Designing a minibinder against a bacterial HD domain-containing protein

The target is an HD domain-containing protein from bacteria.

Target sequence: MNNTIKNSILSVPFLKSLFFIQNEWHQHGVFLHTLRVTYYTIKAKDFTLIPAALLHDIGKPFSAFKKDENDIKYGEYSFTDHEEVSYQIIKNWPFMSEYTKNIVRYHYLIRDIKKSKKENYKRYEVKKAIWESLSDEMHEELERFLLYDDLGKGKKRR

Starting minibinder: GLLVLFFVILDLSDNITEDEIFDALQEASKEVAEEMMAAKSVEDVDKAYDKVLKKAAKKLGKKGNGSKITMNFVVIDDDGKMTPGTISIDLDN

Folding the sequences together gives this model.
């Protein structure tokens, strides 16, 4: 990860971002969402996924932007490609397993495919090709992680 | 500044749900956010999280009684040194 992201991780702006309001699908900010996802992963005794649960959205503070008029209207953010930013932050951390890096990197892929099929067919083709390059075992792991990630969202915000 | 990774373990009584606990933790965390951002040591983080737990317990009132909230954390300093910590509260309002 470059110096800019490293400095942001250790800075006040990064700590403040943990409380940002996310979007219409998340009841809570990034901080509490991560806390909830990790709680449900532990409750299920799904120990291999705990590191990914802790780290999957660490890239959101650096990917937040106002995409459209709804974001402005509702005081929300869009986080396009946050999972790649999360991966870039953690990819060279000592003792970070390839399994955890892959879960973090691809944790949004299932949703990205569904959304992009309707809204951006070029993106859909790219994301579908990535999905097809992953093993059946990784597909199962990503589907299982998505269940915990969905539990962490809570009620729809609006 | 410090980076803190954390997770909770909940031992819930029959009268309260996970969602109610998480709502209380979120509101309590907002009230302590400036202290968390000002933390310069593991001791500062420990004190701030203790306040979060106490504030959350107060917000839950008697409905939370009999539950236990345990917050586990790892503080990562500017040098990359990792220091673990844990704080819990038995709810008894």
């Amino acid at each position: 990860m470059n110096n800019t992201i490293k400095n942001s991780i250790l800075s006040v702006p990064f700590l403040k971002s943990l409380f940002f309001i996310q979007n219409e699908w998340h009841q809570h900010g990034v901080f509490l969402h991560t806390l909830r996802v990790t709680y449900y992963t532990i409750k299920a005794k799904d120990f291999t996924l705990i590191p990914a649960a802790l780290l999957h959205d660490i890239g959101k503070p650096f990917s937040a932007f106002k995409k459209d008029e709804n974001d402005i209207k509702y005081g929300e953010y869009s986080f396009t490609d946050h999972e790649e930013v999360s991966y870039q932050i953690i990819k060279n951390w000592p003792f970070m397993s390839e399994y955890t890096k892959n879960i973090v990197r691809y944790h949004y892929l299932i949703r990205d495919i569904k959304k992009s099929k309707k809204e951006n067919y070029k993106r859909y083709e790219v994301k579908k090709a990535i999905w097809e390059s992953l093993s059946d075992e990784m597909h199962e792991e990503l589907e299982r992680f998505l269940l915990y990630d969905d539990l962490g969202k809570g009620k729809k915000r609006r | 500044g410090l980076l803190v990774l954390f997770f909770v373990i909940l031992d819930l009584s029959d009268n309260i749900t996970e969602d109610e606990i998480f709502d209380a933790l979120q509101e309590a965390s907002k009230e302590v956010a400036e202290e968390m951002m000002a933390a310069k040591s593991v001791e500062d983080v420990d004190k701030a999280y203790d306040k979060v737990l106490k504030k959350a317990a107060k917000k839950l009132g008697k409905k939370g009684n009999g539950s236990k909230i345990t917050m586990n954390f790892v503080v990562i300093d500017d040098d990359g040194k990792m220091t673990p910590g844990t704080i819990s509260i038995d709810l008894d309002n």

Every structure and every change in binding below is computed, not measured.

Q: In the binder's first helix, F22 lies against the target's L32, L35, R36 and Y39, and Q26 against its H28 and L32. Do F22W and Q26V together do anything to predicted binding?

A: Yes, they weaken it greatly, and the starting design remains the incumbent, the best so far. The variant cannot be placed reliably on the target. Tryptophan may be too bulky, and valine suits helices poorly, but either edit could be responsible.

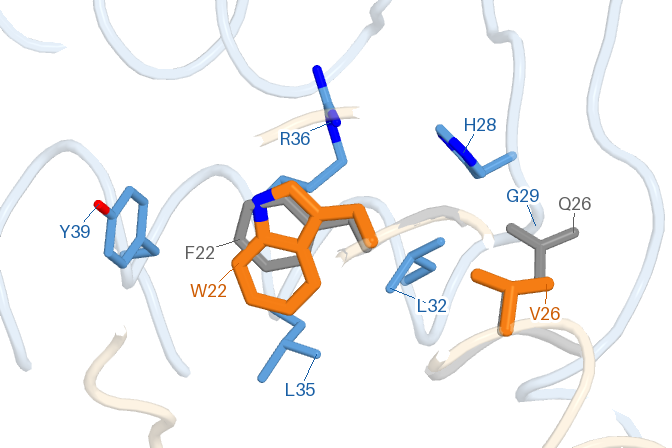
F22W and Q26V laid onto the earlier pose, with old side chains gray, new ones orange, and target residues including H28, L32 and Y39 blue. These views use one predicted model apiece and draw its polar contacts as dashes; a bond that most other predictions lack is treated as absent in the text.

Q: The binder's G1, in a loop, has no steady contact, while L5, in the first strand, touches target L55. Would G1K with L5R be a predicted gain or loss for binding?

A: A large loss, with no trustworthy pose. Forcing a charged arginine against a leucine is a plausible cause, though the edits are not tested apart.

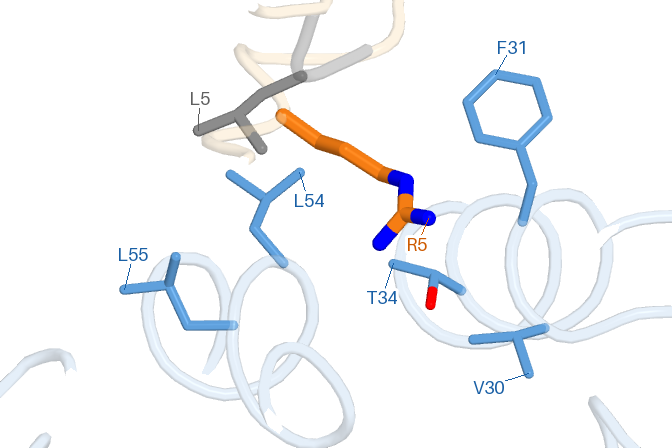
L5R with target F31, L54 and L55.

Q: The binder's E18, in the first helix, rests on and hydrogen-bonds to target Y39 and forms a salt bridge with target K43. Binder F22 shares that tyrosine. True or false: E18I with F22L weakens predicted binding.

A: True, it becomes weaker, and its placement is uncertain. Isoleucine cannot make glutamate's polar bonds, and leucine offers less surface than phenylalanine, so both may contribute.

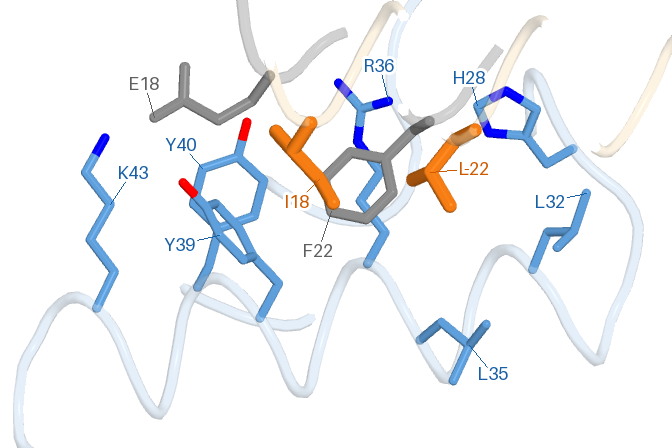
E18I and F22L with target L35, Y39 and K43.

Q: The binder's loop residue L2 only grazes target L10. Does L2F change predicted binding at all?

A: Yes, it weakens it. No dependable pose emerges, and such a marginal original contact does little to explain why.

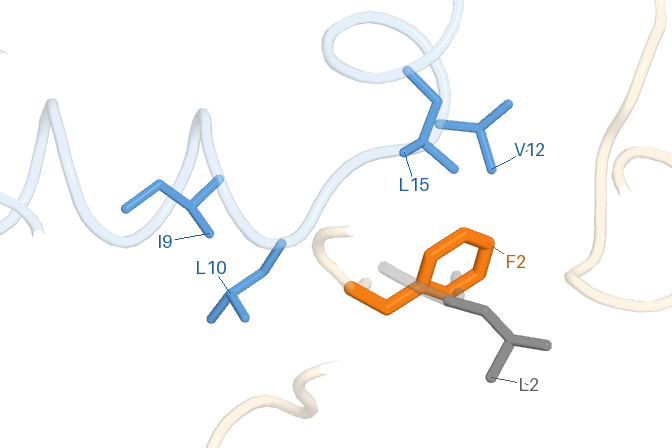
L2F with target I9, L10 and L15.

Q: The binder's helical Q26 sits against target H28 and L32, while its loop residue D78 has no steady partner. Would Q26D with D78E be a gain or a loss in computed binding?

A: A large gain, and this variant becomes the incumbent, carrying both edits forward. D26 touches target L32, and E78 still has no steady contact. Elsewhere, binder F6 picks up target T34, and binder S29 picks up target F31. A shorter side chain at 26 may let the helix settle better, but neither edit can take sole credit.

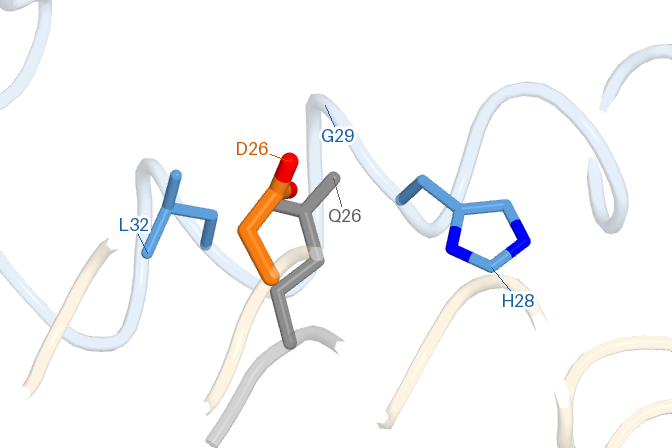
Q26D with target H28, G29 and L32.

Q: The binder's K30, in the first helix, makes no lasting contact with the target. True or false: K30Y is predicted to make a weaker binder.

A: True, a much weaker one. The tyrosine reaches target R157 and the pose moves. New polar bonds appear along the helix, but binder F6, F7 and F22 lose target T34, T38 and L32, respectively. The new bonds apparently fail to repay the disturbed packing.

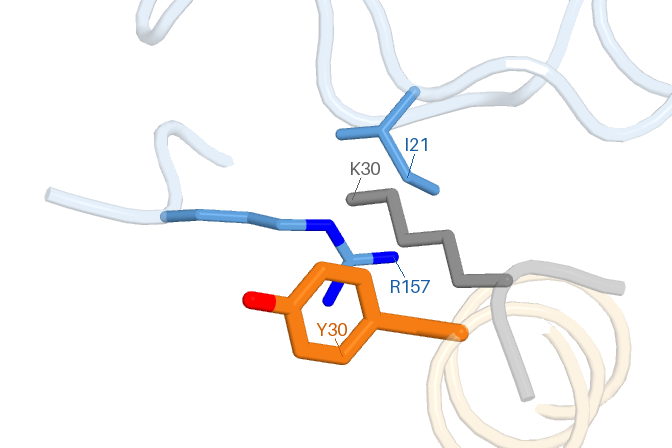
K30Y with target I21 and R157, the old binder laid onto the new pose.

Q: Further along that helix, the binder's A33 has no steady contact in the incumbent. Does A33Q do anything to modelled binding?

A: Yes, it weakens it sharply. The glutamine hydrogen-bonds to the backbone of target F19 and lies against F19 and I21. The binder shifts, gaining other helix contacts while its F6 loses target L35 and its F7 loses target I42. Making room for the longer side chain probably unseats the strand.

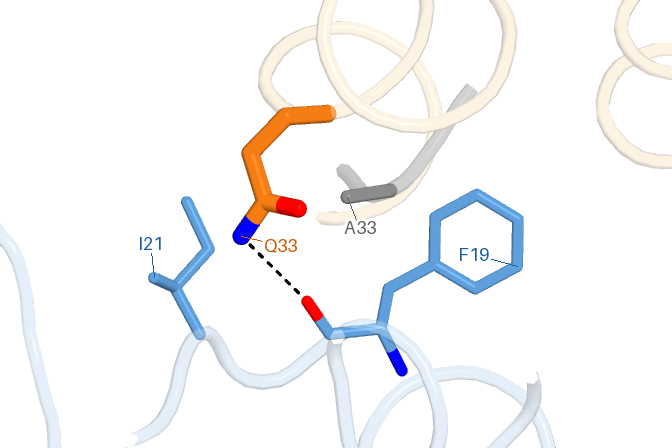
A33Q with target F19 and I21, the old binder laid onto the new pose.

Q: The binder's D19, in the first helix, forms a salt bridge with target R36. Would D19N be an expected gain or loss for binding?

A: A large loss, leaving no reliable pose. Asparagine is about the size of aspartate but neutral, which suggests that the negative charge facing the arginine is what matters.

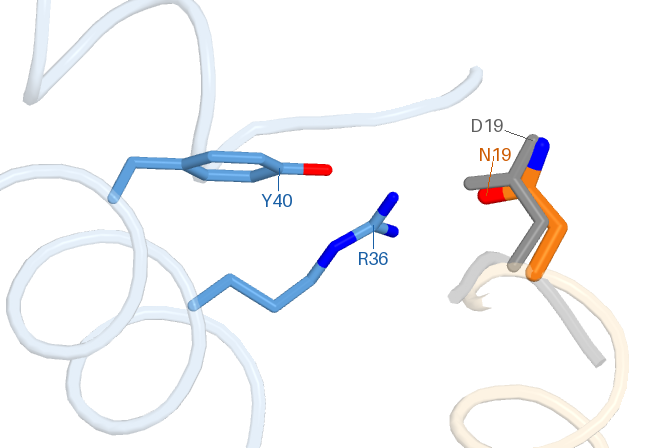
D19N laid onto the earlier pose, with target R36 and Y40.

Q: The binder's helical D26 rests on target L32. True or false: D26E lowers predicted affinity.

A: True, by a wide margin. The glutamate touches target H28 and L32 and hydrogen-bonds to the backbone of target G29. The pose changes, with binder F6 leaving target T34 and L35, and binder S29 trading target F31 for F19. Since the charge is unchanged, the extra length is the likely problem.

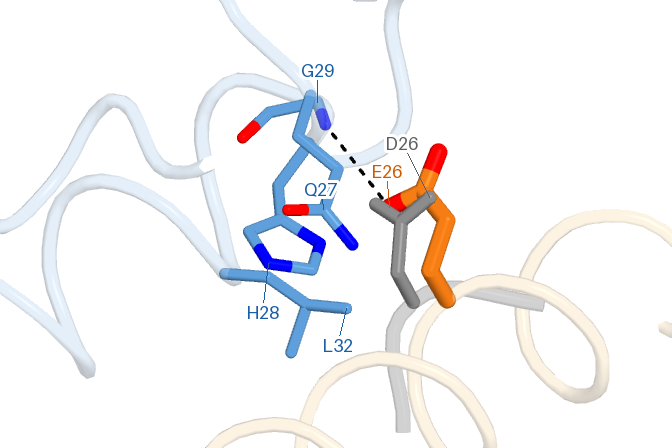
D26E with target H28, G29 and L32, the old binder laid onto the new pose.

Q: In the incumbent, L3 in the first strand touches target F62, and I76 in the second strand touches target W93. Do L3P and I76K together affect predicted binding?

A: Yes, they weaken it severely, and no clear pose remains. Proline can disrupt a strand's backbone hydrogen bonds, and lysine brings charge to a hydrophobic contact. Either could account for the result.

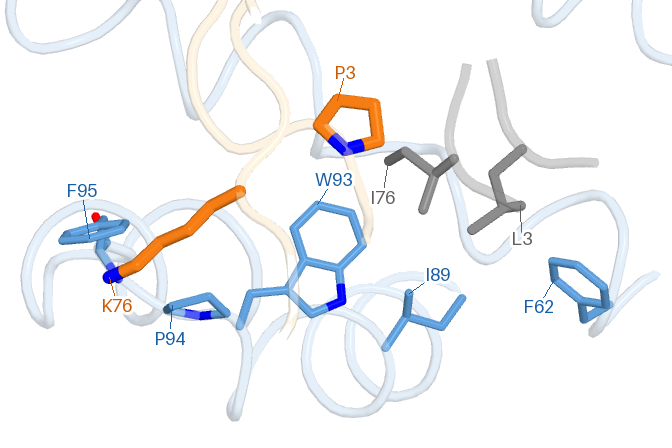
L3P and I76K laid onto the earlier pose, with target F62 and W93.

Q: In the binder's first strand, F6 contacts target F31, T34 and L35, and F7 contacts target T38, I42 and L54. Would F6G with F7V be a gain or a loss in modelled binding?

A: A large loss. The glycine holds no steady contact, and the valine only brushes target I42. As the binder moves, its F22 loses target L35 and its S29 loses target F31. Reduced packing at 7 or a floppier strand at 6 could be to blame.

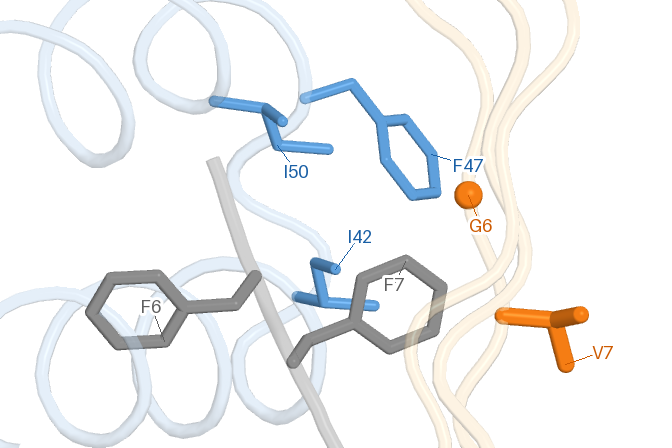
F6G and F7V with target I42, F47 and I50, the old binder laid onto the new pose.

Q: The binder's strand residue L5 leans on target L55. True or false: L5H weakens computed binding.

A: True, and heavily, with no convincing placement on the target. Together with the earlier arginine variant, this suggests that the site wants a nonpolar side chain.

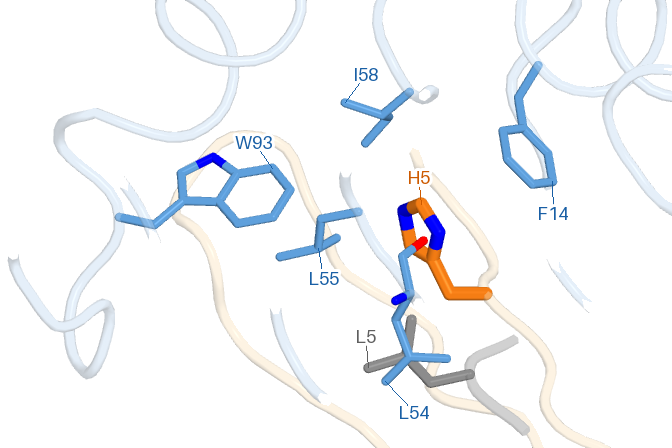
L5H with target L54, L55 and I58.

Q: The binder's F6, in the same strand, lies against target F31, T34 and L35. Does F6S do anything to predicted binding?

A: Yes, it strengthens it, and F6S joins the incumbent. The serine just skims target L35 and L54, and binder F7 loses target L54, so the contacts do not explain the gain. The ring at 6 appears dispensable, which points to glycine itself or F7V as the trouble in the earlier pair.

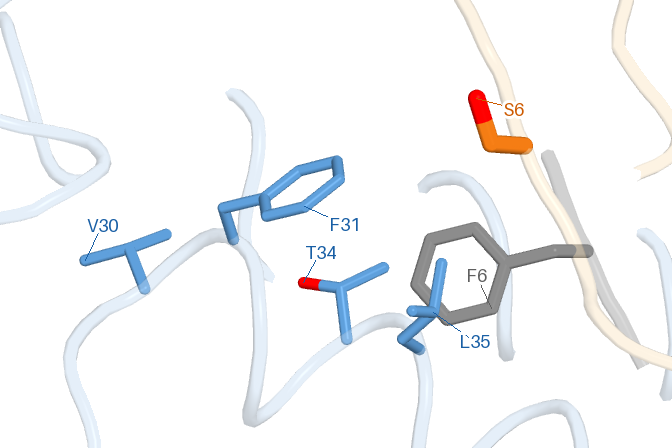
F6S with target F31, T34 and L35.

Q: The binder's F7 now touches target T38 and I42, and its L10, also in the first strand, touches target Y39. Would F7Y with L10Y be a predicted gain or loss for binding?

A: A large loss, and the pose is unresolved. A buried hydroxyl at 7 or crowding at 10 might explain it, but this variant cannot separate them.

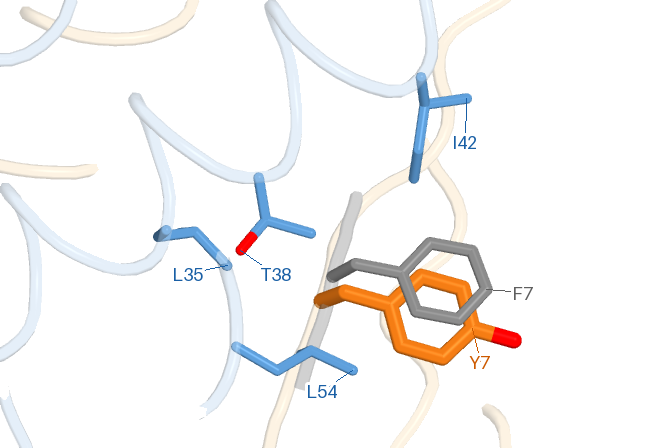
F7Y with target T38, I42 and L54.

Q: The binder's loop residue L2 has no steady contact in the incumbent, while M71, in its second strand, meets target L35. True or false: L2R with M71S reduces expected affinity.

A: True, it falls steeply, and no secure pose is found. Serine probably gives up methionine's hydrophobic contact, though the arginine may also hurt, since position 2 is sensitive to L2F alone.

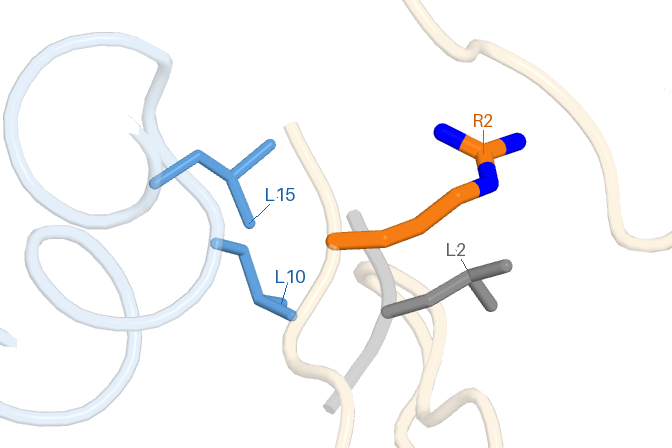
L2R with target L10 and L15.

Q: The binder's helical F22 nestles among target L32, L35, R36 and Y39. Does F22R alter modelled binding?

A: Yes, it weakens it greatly, and the variant has no settled position. Arginine likely fits badly because it replaces a hydrophobic ring with a positive charge beside the target's own R36.

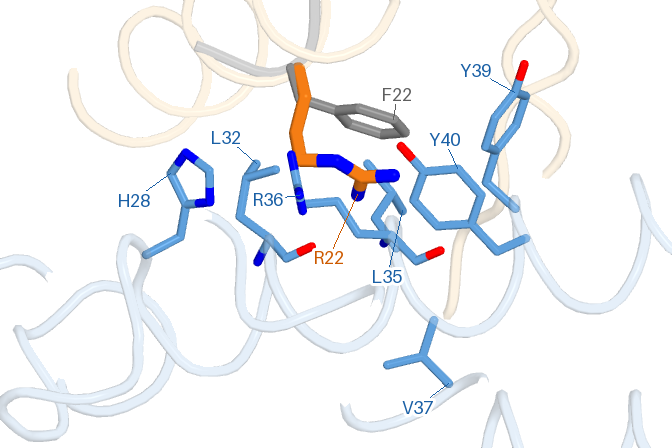
F22R laid onto the earlier pose, with target L32, L35, R36 and Y39.

The best design overall carries F6S, Q26D and D78E. It is predicted to bind far better than the start, and its interface is modelled with confidence.

Final minibinder: GLLVLSFVILDLSDNITEDEIFDALDEASKEVAEEMMAAKSVEDVDKAYDKVLKKAAKKLGKKGNGSKITMNFVVIDEDGKMTPGTISIDLDN

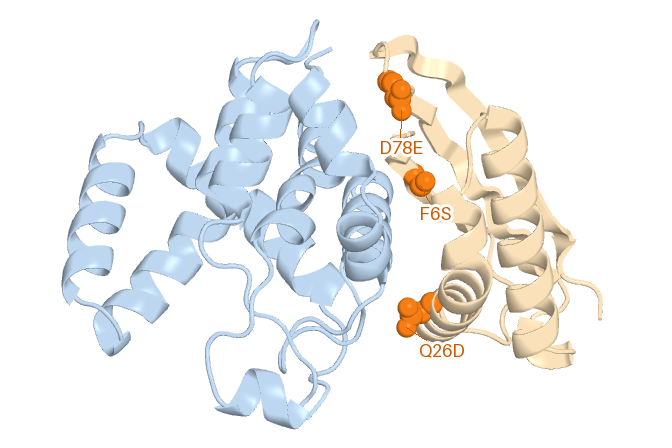
The final complex, with the target pale blue, the binder pale orange, and side chains that differ from the start as orange spheres.

The predictions favor a binder that covers the target's helical surface around L32, L35, Y39, I42 and L55 with hydrophobic side chains. That means phenylalanine at binder positions 7 and 22 and leucine at 5, supported by L3, V8, L10 and M71. Single edits back L5 and F22, while the case for the others rests on paired edits or contacts alone. Beside this patch, the predictions favor acids facing the target's positive charges: binder D19 against target R36 and, less certainly, binder E18 against target K43.

They also favor short side chains at several binder positions, with serine over phenylalanine at 6, aspartate over glutamate at 26, and alanine over glutamine at 33. They argue against putting polar or charged groups at 5 or 22, neutralizing 19, and adding bulk at 30 or 33, where new contacts come with a shifted pose and the loss of existing packing.